The target was the pyruvate phosphate dikinase AMP/ATP-binding domain-containing protein from Rhodospirillales.

Target sequence: MDLWQRRAVLDPVPNPDRNIDFVSSLSGRLSAFGGTVDVALRYVPDALTVSPGAFAAYLRALEGGDWPSHENLSTTILQDVSNELVPRWVQVVTRQEKTGAASEHKVLVEDRQPQWNNAALLAHLHSLSL

Starting nanobody, numbered sequentially along its chain: EVQLLESGGGLVQPGGSLRLSCAASGFPYKSHLFSWVRQAPGKGPEWVSGILWEVDTTYYADSVKGRFTISRDNSKNTLYLQMNSLRAEDTAVYYCARNPDWNLTADLYYRGQGTLVTVSS

The two are predicted to dock like this:
């Protein structure tokens, strides 16, 4: 599956109200690196949103890929979502626990439109406890 | 097969106007962000303007706001950039591209050969 086919799976739909800044939070899992990677997506939509079903299908499409590292997978997800949804703000967190003692690999990546700023909304992100 | 073909470039005096066109073919139109990107001689690429094709939402770099207008004609599969009040710093090769790259280190997979705009007296 090439880059454009993968991104098309996100199948974005119009944001119901562009005049309101809100955070949409989606999560799911995919198989990679010999285990399961948990993926959390949080974003503030501009014109477009992604449905939970489309996000789940997108994660399944990523399972067919050969990812050199956890960091590469995380940044790929961020780039795909940023390019397809053009969100005001977007954050991707990927997490994998390894078998054995004290082993966890977590990557956080984020981006935003250069001119967007909503410090009050971002200050509330920890309250989403997702 | 995805194809993008830019046209409409040329030589224009400062303060003048020019309209660039980009004929697009070979991809679905629903959810794609199309952009104009320019590259001045010896400089890196600079994102100029973008449009979300399906919802007709437009975006502009600060350097061109109020002077440039992006638009599209769905019946002709064509993207436009109307450039008014042109300045010498607008001199560049202009490319249309699918999906903007806000950090410009991401891959712009589809773009044409470009069209040269020269603004000089």
């Amino acid at each position: 599956m090439d880059l454009w086919q993968r991104r098309a799976v996100l199948d974005p739909v119009p944001n119901p109200d562009r005049n309101i800044d809100f955070v949409s939070s989606l999560s799911g899992r995919l198989s990679a690196f010999g285990g399961t990677v948990d993926v959390a997506l949080r974003y503030v939509p501009d014109a477009l949103t992604v449905s939970p079903g489309a996000f789940a299908a997108y994660l399944r499409a990523l399972e067919g890929g050969d990812w050199p590292s956890h960091e590469n997978l995380s940044t790929t997800i961020l780039q795909d979502v940023s390019n397809e949804l053009v969100p005001r703000w977007v954050q991707v967190v990927t997490r994998q626990e390894k078998t054995g003692a004290a082993s966890e690999h977590k990557v956080l990546v984020e981006d935003r439109q250069p001119q967007w700023n909503n410090a009050a909304l971002l200050a509330h992100l920890h309250s989403l406890s997702l | 097969e995805v194809q993008l073909l830019e046209s409409g470039g040329g030589l224009v005096q400062p303060g003048g106007s020019l309209r660039l066109s980009c004929a697009a073919s070979g991809f679905p139109y629903k959810s794609h962000l199309f952009s104009w990107v320019r590259q001045a001689p010896g400089k890196g690429p600079e994102w100029v303007s973008g449009i979300l094709w399906e919802v007709d939402t437009t975006y502009y770099a600060d350097s061109v706001k109020g002077r440039f207008t992006i638009s599209r004609d769905n019946s002709k599969n064509t993207l436009y950039l109307q450039m008014n009040s042109l300045r010498a710093e607008d001199t560049a090769v202009y490319y249309c591209a699918r999906n903007p790259d806000w950090n410009l280190t991401a891959d712009l997979y589809y773009r044409g050969q470009g069209t040269l705009v020269t603004v000089s007296s």

The structures and binding changes we'll discuss were all predicted by computer, not measured in the lab.

## Mutant 1: T57A/P100V/D101G

We began with the binder's Thr57, in CDR2, which hydrogen-bonded to target Arg18, and its Pro100 and Asp101, in CDR3, which grazed target Asn83. Carrying T57A/P100V/D101G, the binder was predicted to bind much like the starting nanobody, which remained the working design.

Ala57 lost the hydrogen bond, but Gly101's backbone bonded to Asn83, and binder Asp107 reached target Arg7 and Asn83. The gains may have offset the loss.

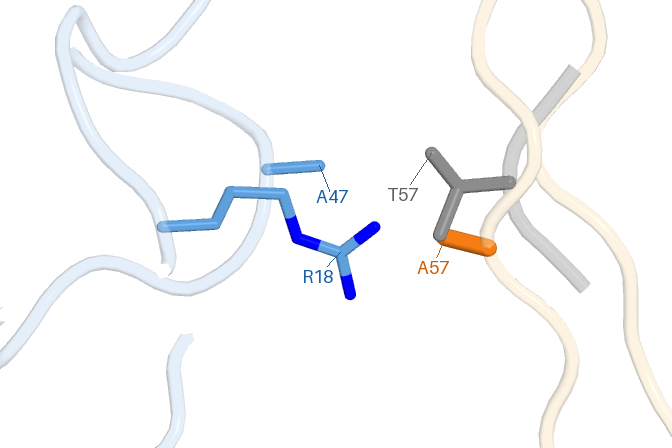
Here is T57A beside target Arg18 and Ala47, with the old side chain gray, the new one orange and the target's residues blue. Only one of the repeated predictions is pictured each time, with dashes for its possible hydrogen bonds; the text counts only contacts that most of the models share.

## Mutant 2: L33R/Y59D/R98G

Binder Leu33, in CDR1, and Tyr59, in CDR2, both rested against target Val86. Tyr59 also packed against and hydrogen-bonded to target Asp46, while Arg98, in CDR3, lay on target Trp4. This mutant was predicted to associate less readily than the working design.

It could not be placed reliably on the target. Charges beside greasy Val86 and an aspartate facing Asp46 were both plausible culprits.

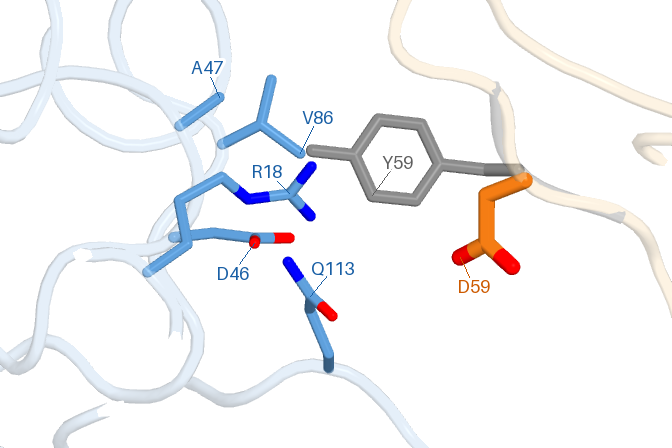
Y59D is laid onto the earlier design's pose, near target Arg18, Asp46 and Val86.

## Mutant 3: S31M/Y59N/Y110H

Binder Tyr59 changed again, now with Ser31, which brushed target Pro12 and Glu84, and Tyr110, which packed against and hydrogen-bonded to target Trp4. The modelled interaction suffered.

No dependable pose emerged. Asparagine can form hydrogen bonds, but it probably could not span Asp46 and Val86 as the tyrosine had.

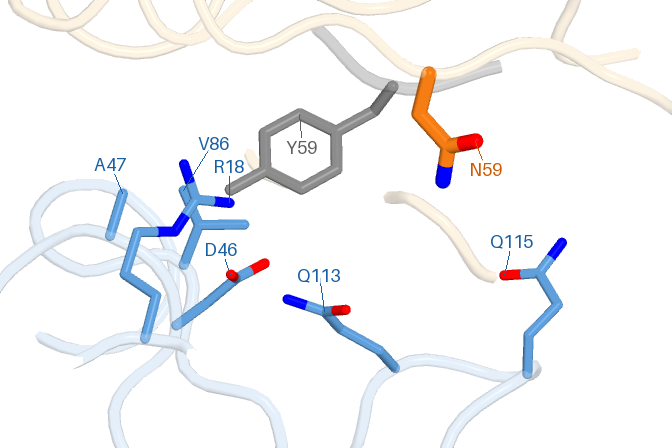
Y59N appears with target Asp46, Val86 and Gln115.

## Mutant 4: S31Y/Y59H/Y110F

The same binder positions, facing target Glu84, Asp46 and Trp4 respectively, next all received aromatic rings. The binder's predicted hold on the target was weaker.

Again its placement was uncertain. Losing Tyr59 was common to these last three mutants, which suggested that it mattered, although it never changed alone.

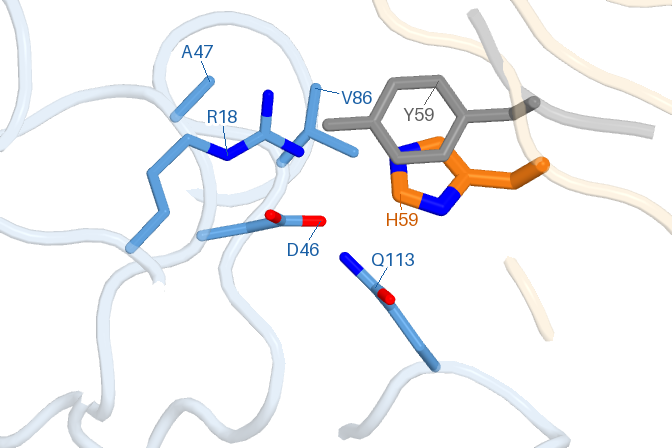
We see Y59H among target Arg18, Asp46 and Val86.

## Mutant 5: W102M/Y109M/Y110F

In the binder's CDR3, Trp102 sat against target Val86 and Pro114, Tyr109 against target Leu3 and Trp4, and Tyr110 against Trp4. Compared with the working design, this mutant showed essentially no change in predicted affinity and was set aside.

Both methionines made only glancing contact, while Phe110 still covered Trp4 without the hydrogen bond. That hydroxyl seemed dispensable, but the contacts did not explain why the lost packing cost so little.

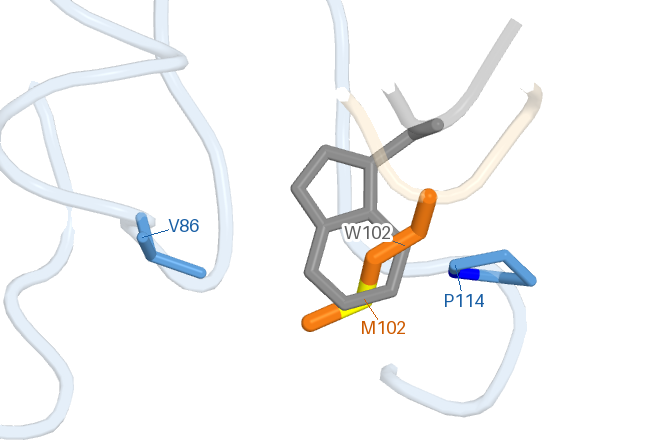
W102M is shown beside target Val86 and Pro114.

## Mutant 6: N99G

A single swap removed the side chain of Asn99, in the binder's CDR3, which had leaned on target Trp4 and Asn83. In silico, affinity improved greatly, and this became the working design.

Gly99 itself only skimmed Asn83, but binder His32 now packed against target Pro12, and binder Leu33 against Asn83. Glycine's small size and flexibility probably let the loops settle differently, even though binder Asp101 ended up near the like charge of target Asp111.

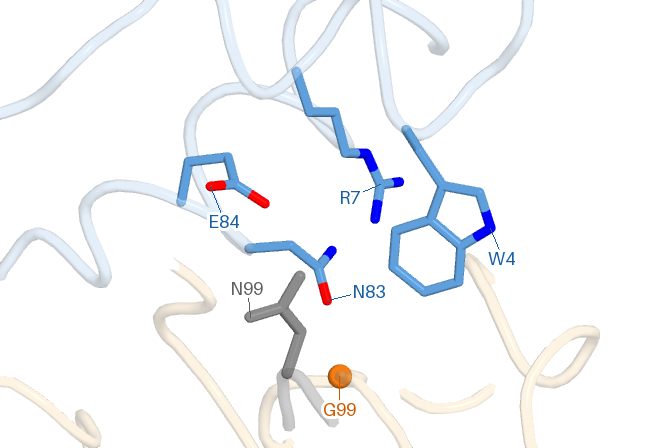
N99G is surrounded by target Trp4, Arg7, Asn83 and Glu84.

## Mutant 7: D101T

Binder Asp101, besides sitting near Asp111, now hydrogen-bonded through its backbone to target Asn83. Carrying D101T, the binder was predicted to bind worse than the working design.

Thr101 made no lasting contact, and binder Leu33 left Asn83. In this version of the loop, losing those contacts apparently outweighed any relief of charge repulsion.

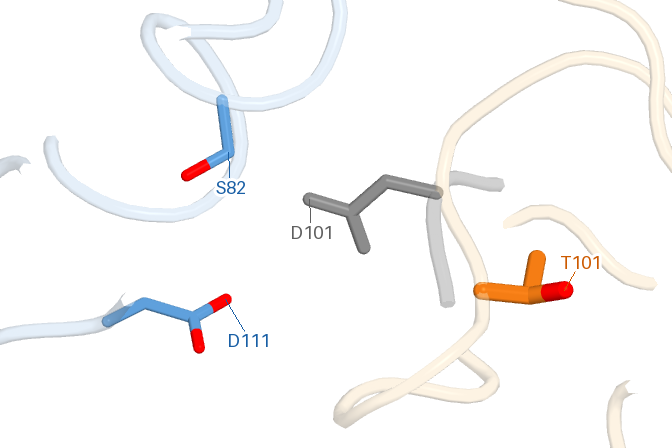
D101T is drawn with target Ser82 and Asp111.

## Mutant 8: T57V/N103R/Y109E

Binder Thr57 still hydrogen-bonded to target Arg18, Asn103 just reached target Asp111, and Tyr109 no longer had a consistent partner. This mutant was predicted to associate more readily, so all three swaps entered the working design.

Arg103 formed a salt bridge with Asp111 and a hydrogen bond to target Ser82. Val57 nestled against target Arg18 and Ala47, and Glu109 stayed unengaged. Binder Leu33 lost target Asn83, and binder Trp102 lost target Arg112. Pairing opposite charges plausibly paid for that, though no swap was tested alone.

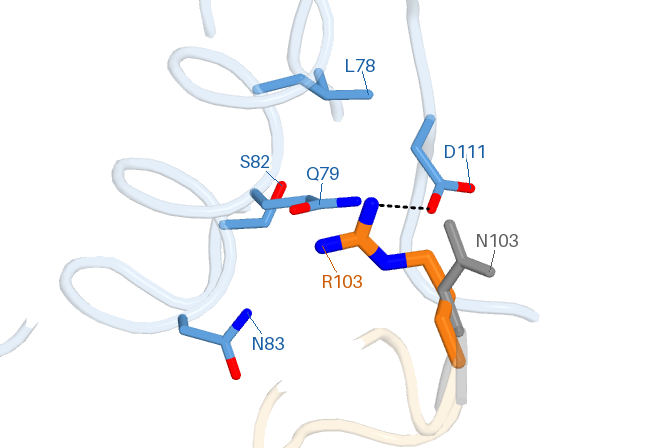
Here is N103R with target Gln79, Ser82, Asn83 and Asp111.

## Mutant 9: P100V/D101T/A106I

In CDR3, Pro100 grazed target Asn83, Asp101 bonded to it through the backbone, and Ala106 had no regular contact. The predicted interaction benefited, and these swaps were carried forward.

Thr101 kept the backbone bond and also packed against Asn83. Binder Leu33 returned to that residue, and binder Gly99 added a backbone bond to it, while Val100 and Ile106 touched the target only lightly. Notice that D101T alone had been unfavorable. Its effect probably depended on its neighbors, whether these new ones or the inherited Arg103.

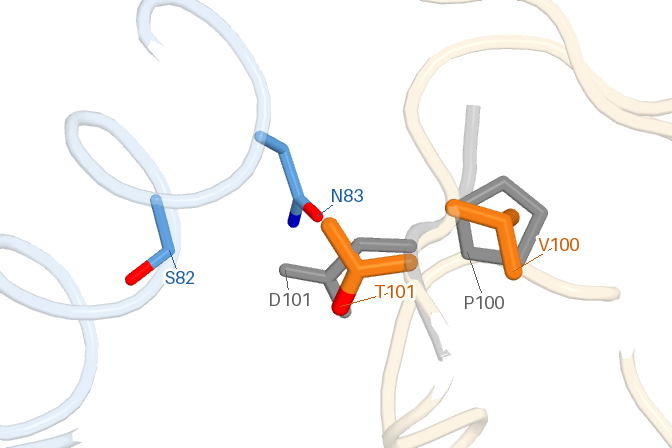
D101T and P100V appear beside target Ser82 and Asn83.

## Mutant 10: S31N/H32Y/L104G

Binder Ser31 and His32 brushed target Glu84, and Leu104 had no stable partner on the target. In this mutant, the binder's modelled hold was weaker than the working design's.

The new residues remained peripheral. Binder Tyr29 gained target Ala8 and binder Val100 bonded to target Asn83, but Leu33 slipped off Asn83. Glycine may have loosened CDR3, though the contacts gave no clear answer.

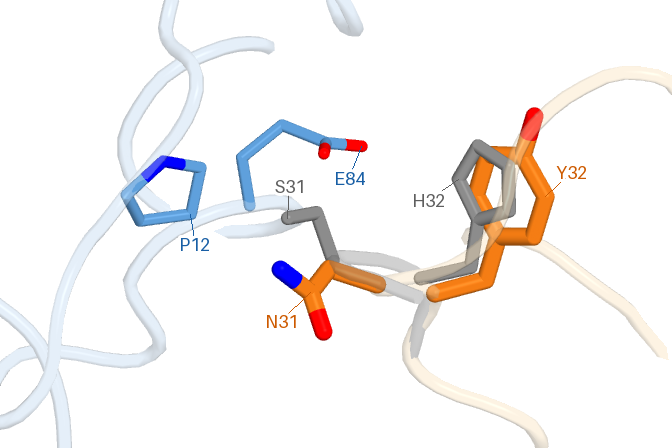
H32Y and S31N are shown with target Pro12 and Glu84.

## Mutant 11: L33I/E54R/V100I

Binder Leu33 spanned target Asn83 and Val86, Glu54 made no persistent contact, and Val100 skimmed Asn83. Compared with the working design, the mutant showed a large loss of predicted affinity.

Ile33 kept Val86 but traded Asn83 for target Glu84, and binder Thr101 stopped packing against Asn83. Ile100 engaged Asn83 and Val86, binder Lys30 paired with target Asp11, and Arg54 stayed free. Altered packing around Asn83 may have been costly, though the charge reversal at 54 could not be excluded.

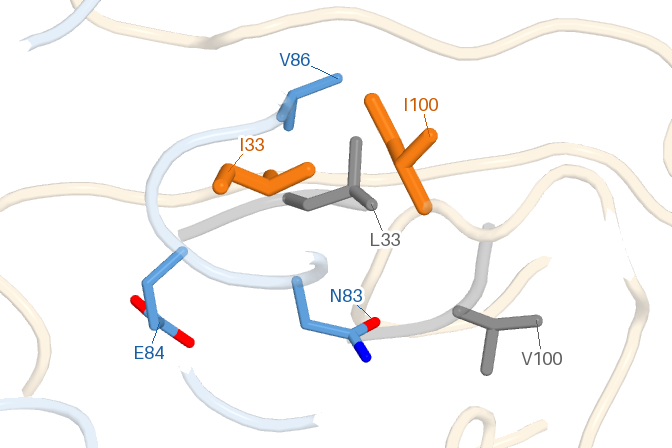
L33I and V100I are drawn with target Asn83, Glu84 and Val86.

## Mutant 12: S31K/T101L/W102Y

Binder Ser31 lay at the edge of target Glu84, Thr101 held target Asn83, and Trp102 covered target Val86, Arg112, Gln113 and Pro114. In silico, affinity declined relative to the working design.

Lys31 made a salt bridge with target Asp11, and Tyr102 bonded to the backbone of target Pro87. However, binder Leu101, Leu33 and Gly99 all let go of Asn83. The new contacts, including binder Val100 against Asn83, apparently did not compensate.

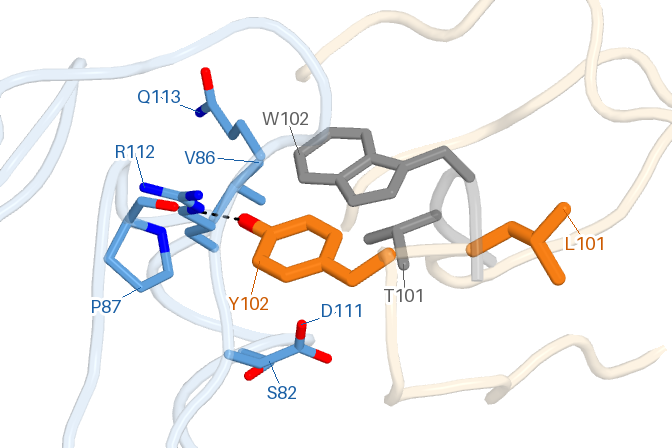
W102Y and T101L appear near target Val86, Pro87 and Asp111, with the old binder laid onto the new pose.

## Mutant 13: S31N/V55L/T101P

Binder Ser31 and Thr101, at target Glu84 and Asn83, changed again, along with Val55, which rested on target Leu48. The computed interaction suffered badly.

Asn31 and Leu55 both met Leu48, but Pro101 had no lasting contact. Binder Leu33 and Gly99 lost Asn83 as Val100 bonded to it, and binder Glu109 replaced Tyr110 against target Trp4. Proline restricts the backbone and lacks an amide hydrogen, so it may have reshaped the loop.

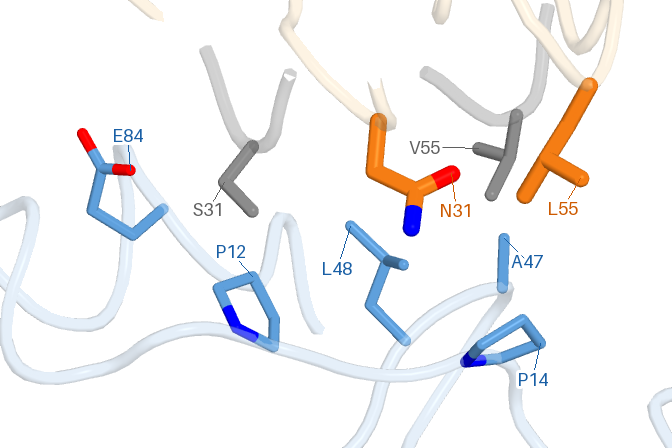
We see S31N and V55L with target Pro12, Leu48 and Glu84.

## Mutant 14: L33N/Y59S/G99A

Binder Leu33 and Tyr59 shared target Val86, Tyr59 also held target Asp46, and Leu33 and Gly99 engaged target Asn83. In this mutant, the binder's predicted hold was far weaker.

There was no trustworthy pose to inspect. Small polar side chains probably covered Val86 poorly, and even alanine may have crowded position 99.

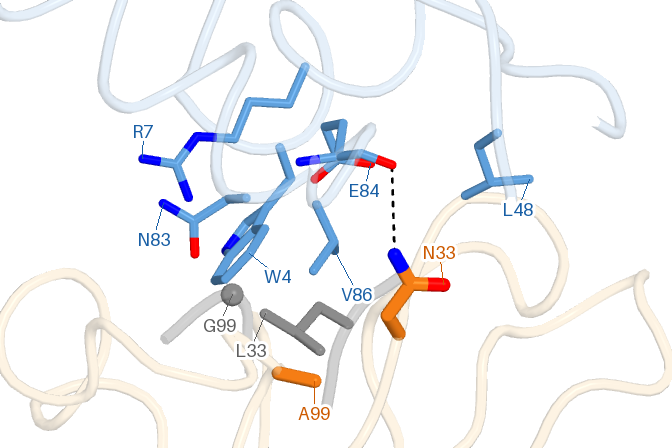
L33N and G99A are shown among target Trp4, Asn83 and Val86.

## Mutant 15: L33S/I106S/Y110I

Binder Leu33 lay across target Asn83 and Val86, Ile106 grazed target Arg7 and Asn83, and Tyr110 leaned on target Trp4. Against the working design, this mutant showed a loss of predicted affinity.

Ser33 lost Val86, and neither Ser106 nor Ile110 stayed in contact. Binder Gly99's bond and Thr101's packing at Asn83 also went. Binder Val100 gained Asn83 and Val86, and Glu109 bonded to Trp4, but these probably could not replace the lost nonpolar packing.

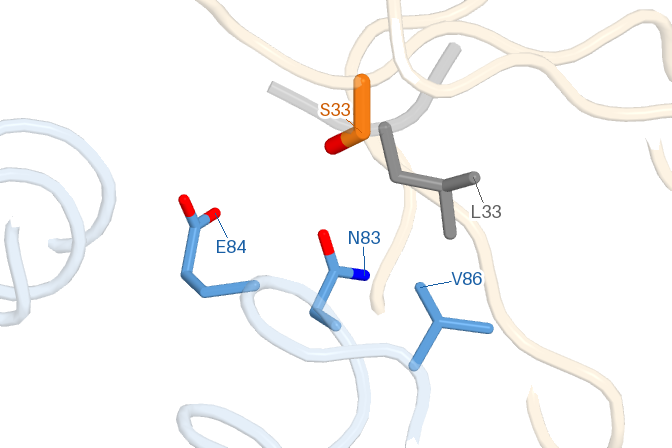
Here is L33S beside target Asn83, Glu84 and Val86.

## Mutant 16: E54F/R98M/I106N

Binder Glu54 had no regular partner, Arg98 lay against target Trp4, and Ile106 brushed target Arg7 and Asn83. In silico, affinity fell far below the working design's.

Met98 still met Trp4, joined by binder Val2 and Pro28, and binder Lys30 paired with target Asp11. Phe54 and Asn106 were unengaged, while binder Leu33 and Thr101 lost their packing against Asn83. The binder may have tilted toward Trp4 at Asn83's expense.

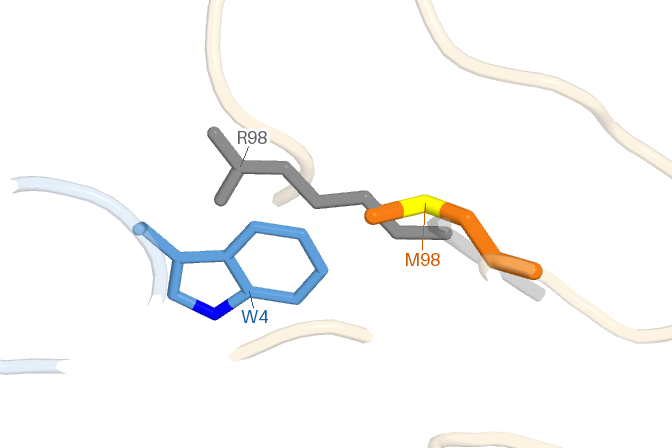
R98M is drawn with target Trp4.

## What the predictions favored

The best design overall was mutant 9, carrying T57V/N99G/P100V/D101T/N103R/A106I/Y109E. It was predicted to bind far better than the starting nanobody, with moderate confidence in the modelled interface.

Final sequence: EVQLLESGGGLVQPGGSLRLSCAASGFPYKSHLFSWVRQAPGKGPEWVSGILWEVDVTYYADSVKGRFTISRDNSKNTLYLQMNSLRAEDTAVYYCARGVTWRLTIDLEYRGQGTLVTVSS

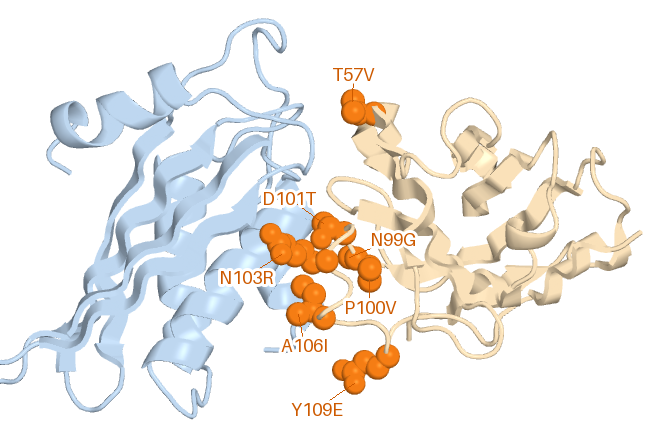
The whole final complex shows the target in pale blue and the binder in pale orange, with side chains that differ from the start as orange spheres.

So what did this target want? The predictions favored a close fit around target Asn83, supplied by the binder's Leu33, the backbone of Gly99 and, in the right loop context, Thr101. Glycine at 99 was the only swap shown to help by itself.

Around that center, they favored tyrosine at binder position 59 for target Asp46 and Val86, aliphatic side chains at 52 and 55 for target Leu48, and valine at 57 for target Arg18 and Ala47. A positive charge at 103 complemented target Asp111, and framework Asp62 bonded to target Gln115. Binder Arg98 and a ring at 110 covered target Trp4. Binder Trp102 lay between target Val86 and Pro114, although methionine was tolerated there early on.

The predictions disfavored every mutant that replaced binder Leu33, Tyr59 or Arg98, always alongside other swaps. They also argued against trading the fit at Asn83 for outlying contacts, since every mutant that gained a salt bridge to target Asp11 lost some of that fit and was predicted to bind worse.